Reshaping a nanobody's interface with a Bdellovibrio VOC family protein

The surface that this nanobody covered on its target, a VOC family protein from Bdellovibrio, took in a proline-rich loop and nearby helices and strands, dotted with acidic and aromatic side chains. None of these binders was made or assayed, and all structures and binding effects are predictions.

Target sequence: MDFIGHISFSVSDFQKSLAFYDAVLGELGHQRMYTAASGAGWGRSVGREFFEIKKRVEKASAPSEGFHLAFHANKKEEVHRFYEQALKHGGRDNGAPGPRPDYGTDYYAAFVIDPDGYELEVKLFV

Starting nanobody: QVQLVETGGGLVQAGGSLRLSCAASGSTSGVYAYGWFRQAPGKEREFVATINTSDGSTYYADSVKGRFTISRDNGKNMVYLQMHSLKPEDTAIYYCAARVPRSRYLRGVTNYWGQGTQVTVSS

Co-folded model of the target and the binder:
Amino acid sequence: MDFIGHISFSVSDFQKSLAFYDAVLGELGHQRMYTAASGAGWGRSVGREFFEIKKRVEKASAPSEGFHLAFHANKKEEVHRFYEQALKHGGRDNGAPGPRPDYGTDYYAAFVIDPDGYELEVKLFV
Amino acid sequence: QVQLVETGGGLVQAGGSLRLSCAASGSTSGVYAYGWFRQAPGKEREFVATINTSDGSTYYADSVKGRFTISRDNGKNMVYLQMHSLKPEDTAIYYCAARVPRSRYLRGVTNYWGQGTQVTVSS
């Protein structure tokens, strides 16, 4: 059991964010489990979604500097594909895949910004 | 402080080729990667390509994959962007970037920019 139940982001362009999160979370083995008119969730099984997006009537705004969400990967190839899929689907580069020795000698990660400005990371311990 | 000087821009016809060069000098300690970005008039600066200094791994924007190649000269602190099959949509100011990891508390990367070189692709 994960000690964080789920996380939810408000998004501005719901269809764009659906495509983005399908692509990046799909590379990590997480599938979209539900889709509603104004929300969607990803996970490995129905009722166990760990990540959600919600469409807002007003434009969403990213949190202040310092906000960060890191997803776990199981192997380096998932880090690479997550990063490449993010760039393809409307995300922005914030640091290419590679070792991060200042974070830890076994730390391997990539960094992207989602379509609304949320800072994301995908990482593993190698 | 790292200093970056881009050269090799110019006017080229669609379908043509150009090679951009970036000379890096000064303090390069902490530079994790070099990259190329571009900015067309009225648009935001966008990522084009990056190359990691540790292992030479490369990553490209989808719009340039198969047409552009980033590389480094190991001995000269030079970064290159070889561009083939150029399209009018590639018209932009191209910027070299020295890329430094942000702290473990902030995450991500800080880019330090050169002054840019203009690439114009005519039809």

Residues are numbered sequentially along each chain, not by an antibody scheme. Each mutant was compared with its parent, the best design up to that point.

The first mutant carried Y32D in CDR1, where the tyrosine had rested against the target's R100 and hydrogen-bonded to it. With Y32D, the binder was predicted to grip the target far less well. The aspartate only grazed R100. Although its charge complements an arginine, it was probably too short to replace the tyrosine's contacts.

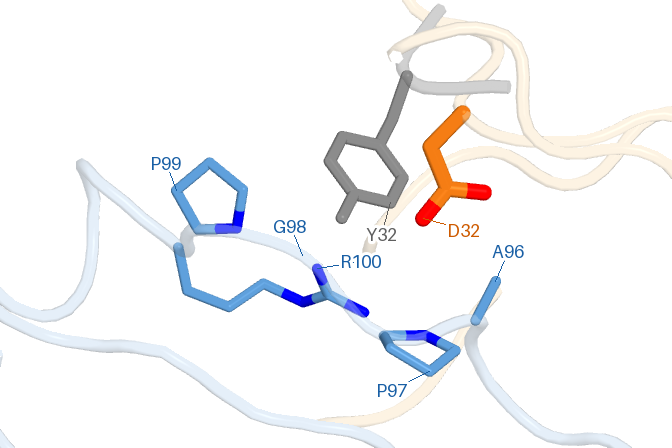
Y32D beside target residues A96 to R100, with the old side chain in gray, the new one in orange and the target's residues in blue. The close-ups each come from a single predicted structure, whose polar contacts are dashed; some don't hold up in repeat predictions, and the text doesn't count them.

The swap R107T changed a CDR3 arginine that lay against the target's H68, Y103 and F111, hydrogen-bonded to its Y107 and formed a salt bridge with its E121. With R107T in place, the binder appeared in the model to underperform the parent. Threonine still touched H68, Y103 and F111 but lost the polar links, suggesting that the arginine's long reach and charged tip mattered.

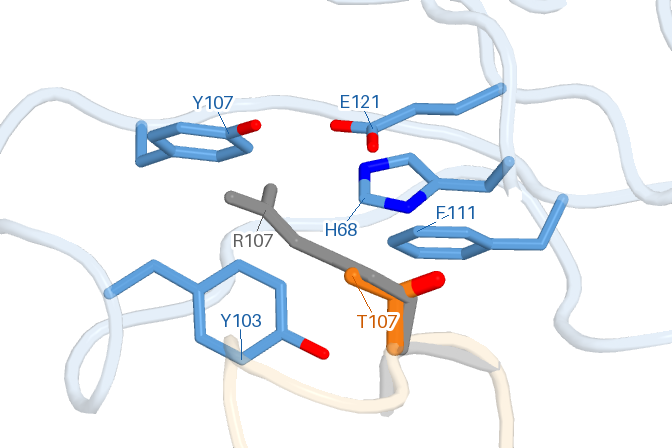
R107T with the target's H68, Y103, Y107, F111 and E121.

Next, Y32F was paired with R104H. The binder's Y32 had engaged the target's R100, while R104 in CDR3 had leaned on the target's Y103. This mutant was predicted to be much less able to bind. Both new side chains kept touching their partners, but phenylalanine could not hydrogen-bond to R100. That loss, the change to a shorter and mostly neutral histidine, or both could have been responsible.

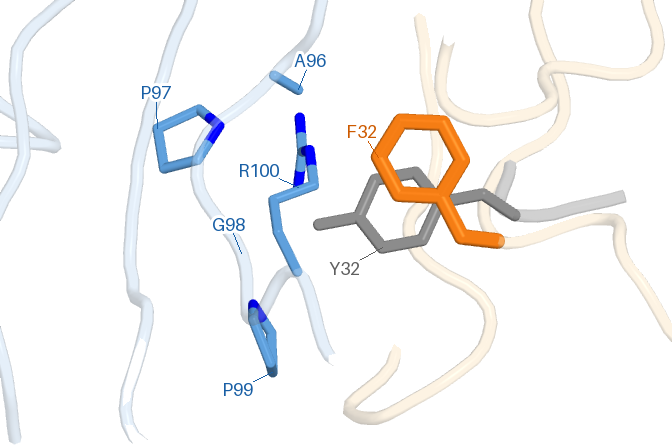
Y32F beside target residues A96 to R100.

S103V replaced a CDR3 serine that only brushed the target's Y103. The model indicated that S103V greatly weakened the interface. It found no reliable placement for the binder, so there were no new contacts to interpret. A branched, nonpolar valine may have disturbed the shape of the loop.

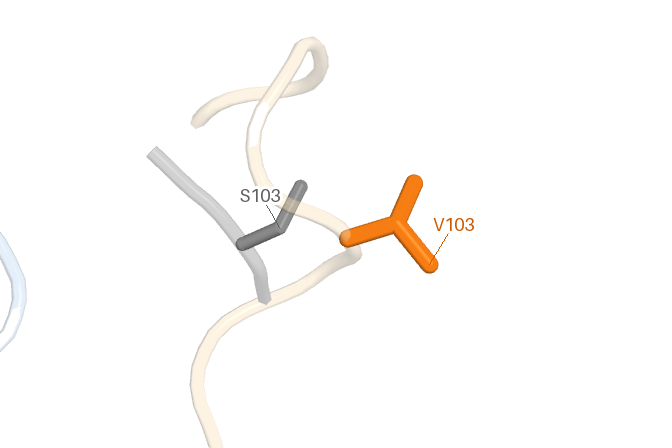
S103V, with no target residue near enough to be drawn.

Another mutant combined Y59F in CDR2 with R104K. The binder's Y59 had sat against the target's Y83, E84, A96 and P97, and R104 against the target's Y103. With these swaps, the binder was predicted to grip better, and it became the parent. F59 kept Y83, A96 and P97 and touched H80 in place of E84, while K104 stayed against Y103. Shedding the hydroxyl may have suited this largely nonpolar patch, though this mutant alone could not apportion the credit.

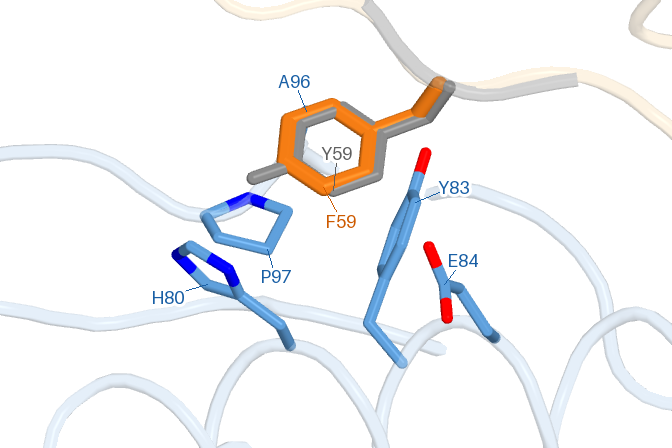
Y59F with the target's H80, Y83, E84, A96 and P97.

On the new parent, S103G removed the serine side chain at the fringe of the target's Y103. With S103G in place, the binder appeared to fall short of the parent in predicted binding. The glycine backbone hydrogen-bonded to Y103, but the binder's framework D62 lost touch with the target's K88. Since valine had also fared poorly, serine may have supported the loop by being small without being as flexible as glycine.

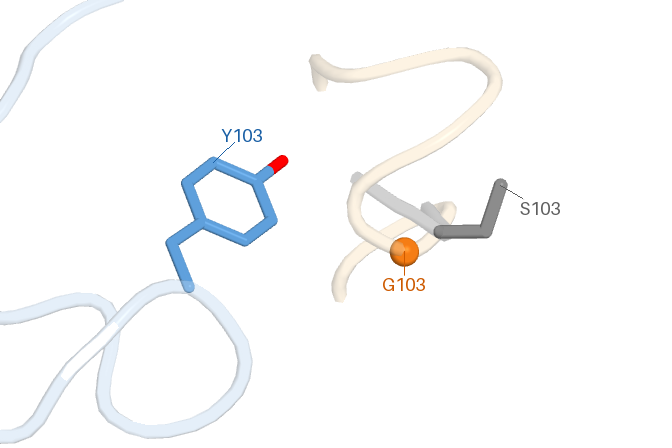
S103G beside the target's Y103.

Y34F altered a CDR1 tyrosine that had no lasting contact with the target. The mutant was expected to bind about as well as the parent, and the swap was not kept. Phenylalanine likewise stayed clear of the target, so the hydroxyl apparently contributed little.

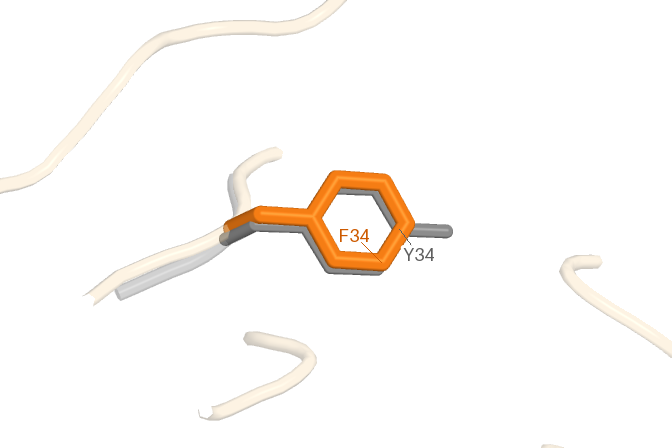
Y34F, with no target residue within drawing range.

N111Y put a large ring in place of a CDR3 asparagine that also lacked a steady partner on the target. According to the model, N111Y sharply weakened the interface. The tyrosine gained a hydrogen bond to the target's D93, while the binder's D62 again parted from the target's K88. These contacts do not explain so large a drop, though the added bulk may have shifted the loop.

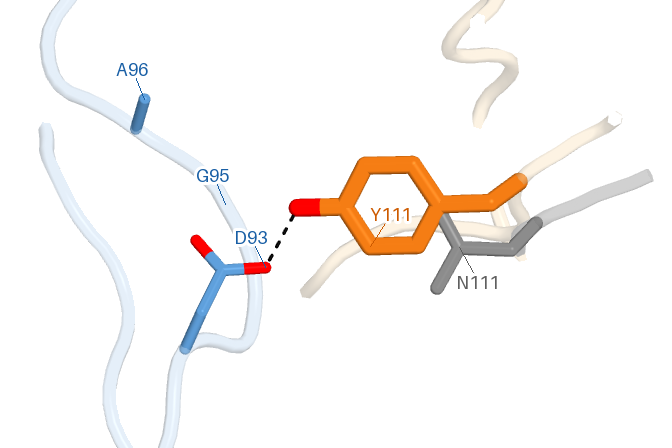
N111Y with the target's D93, G95 and A96.

R107T was then tried on the parent carrying F59 and K104. The arginine still touched the target's H68, Y103 and F111 and bonded to its Y107 and E121. With R107T, this binder was predicted to grip far more poorly. This time no dependable binding arrangement emerged. Losses in both backgrounds suggested that R107 anchored CDR3 to the target.

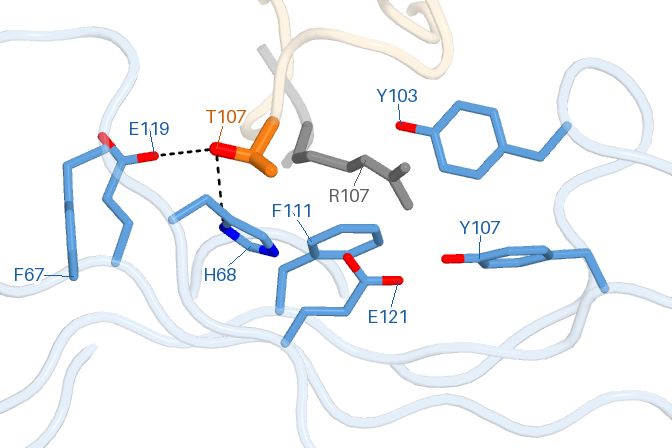
R107T with the target's F67, H68, Y103, Y107, F111, E119 and E121.

G108Q added a side chain to the neighboring CDR3 glycine, which had lightly touched the target's N94, Y103 and F111. With G108Q in place, the modelled binder appeared to trail the parent by a wide margin. It could not be placed on the target with confidence. The position probably had little room for a side chain, or required a backbone bend that glycine adopts easily.

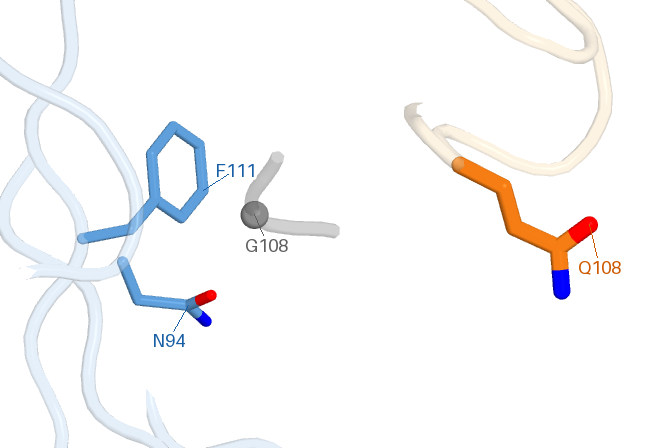
G108Q laid onto the earlier design's pose, with the target's N94 and F111.

F59Y restored the hydroxyl to the CDR2 ring lying against the target's H80, Y83, A96 and P97, leaving the binder's K104 in place. This mutant was predicted to be less able to bind than the parent. Tyrosine went back to touching E84 instead of H80. Because the reversal isolated position 59, it supported crediting phenylalanine for at least part of the earlier gain, perhaps because a hydroxyl was awkward to bury there.

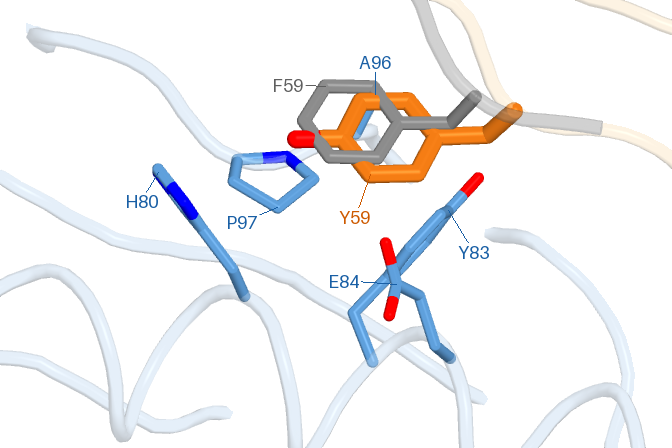
F59Y with the target's H80, Y83, E84, A96 and P97.

Y32R gave a positive charge to the CDR1 position where tyrosine had contacted and hydrogen-bonded to the target's R100. The model indicated that Y32R strengthened the interface, and this mutant became the parent. Arginine took a different partner, forming a salt bridge with the target's D102, while the binder's framework F47 lost contact with the target's L87. The bond to R100 was thus replaceable. A long, basic side chain could apparently exploit an acid that offered nothing comparable to aspartate or phenylalanine.

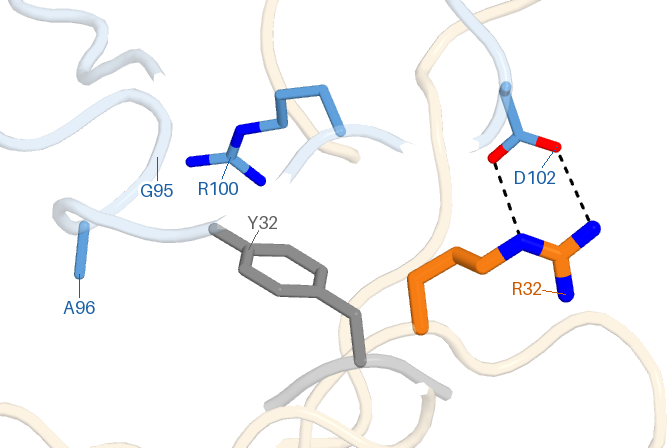
Y32R with the target's G95, A96, R100 and D102.

G108K placed a lysine at the CDR3 glycine that skimmed the target's N94, Y103 and F111. With G108K, the binder was predicted to grip much worse. Lysine formed salt bridges with the target's E65 and E119, but other contacts shifted. The binder's R32 lost its close fit against D102 and approached the like-charged R100, and its F47 moved from the target's Y83 and A96 to D93. As with glutamine, a side chain here seemed incompatible with the parent's fit, even one that found complementary charges.

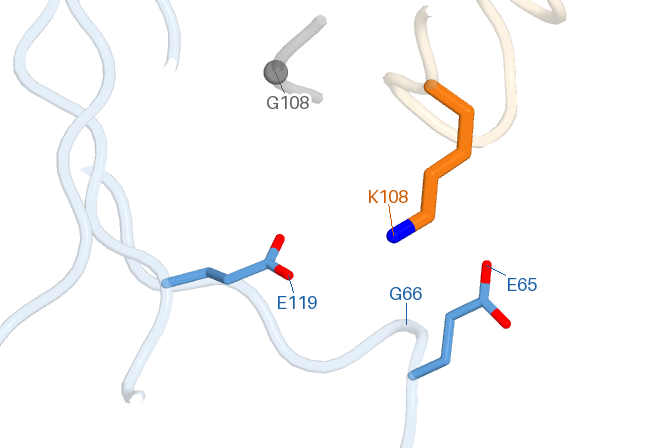
G108K with the target's E65, G66 and E119, the old binder laid onto the new pose.

N52F changed a CDR2 asparagine that, in this parent, touched the target's P99. With N52F in place, the binder appeared in the model to outbind the parent, and it took over that role. Phenylalanine lay along the target's P97, G98, P99 and R100. Prolines and glycine offer a shallow surface that suits an aromatic face, so broader nonpolar contact was the likely benefit.

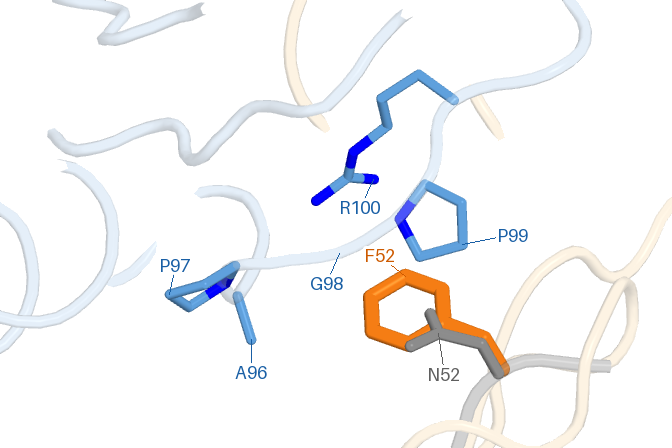
N52F beside target residues A96 to R100.

F52W was then combined with V109Y. The binder's F52 had covered the target's P97 to R100, while V109 in CDR3 had touched the target's G95 and shared a backbone hydrogen bond with its N94. This mutant was predicted to be far less able to bind. Tryptophan kept the loop contacts and added a hydrogen bond to the P97 backbone, but Y109 left N94 and G95 for R100. Nearby, the binder's R107 gained close contact with the target's Y107, and its G108 a backbone hydrogen bond to the target's Y103. Losing the backbone pairing with N94 was a plausible cause, although neither swap was tried alone.

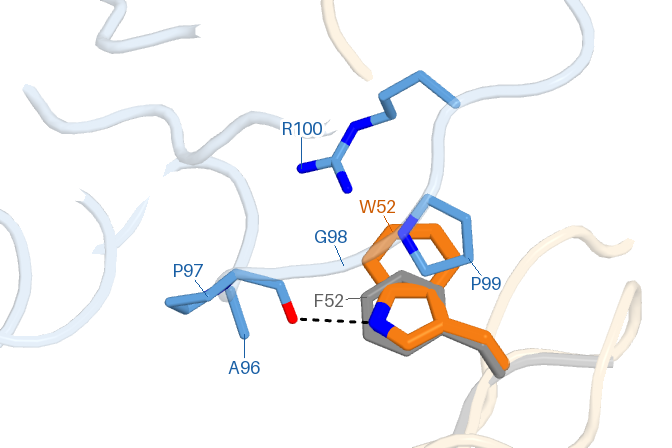
F52W beside target residues A96 to R100.

The best design overall carried Y32R, N52F, Y59F and R104K. It was predicted to bind far better than the starting nanobody, with a confidently modelled interface.

Final nanobody: QVQLVETGGGLVQAGGSLRLSCAASGSTSGVRAYGWFRQAPGKEREFVATIFTSDGSTFYADSVKGRFTISRDNGKNMVYLQMHSLKPEDTAIYYCAARVPRSKYLRGVTNYWGQGTQVTVSS

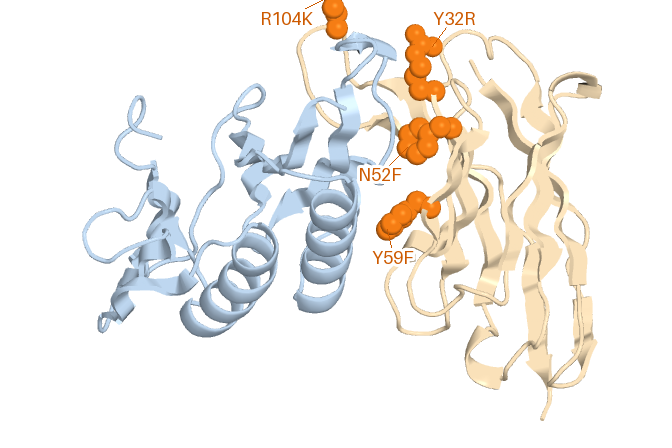
The final complex, with the target in pale blue, the binder in pale orange and the side chains that differ from the start as orange spheres.

Taken together, the predictions favored long, basic side chains facing this target's acids. Binder R107 reached E121 amid the target's aromatic residues, and R32 paired with D102. The binder's R99 also bridged to the target's D93, and its R102 to E65 and E119, though neither was varied. On the less polar surface, the predictions favored phenylalanine at binder position 52, along the target's P97 to R100, and at 59, against its H80, Y83 and P97. Lysine at 104 was carried along without a separate test.

In CDR3, the predictions favored retaining S103, G108 and N111, and probably V109 with its backbone bond to the target's N94. The changes to avoid were a short acid at binder position 32, a hydroxyl on the ring at 59, shortening R107, and added bulk at 103, 108 or 111. New hydrogen bonds and salt bridges did not improve predicted binding when they came at the expense of the existing fit.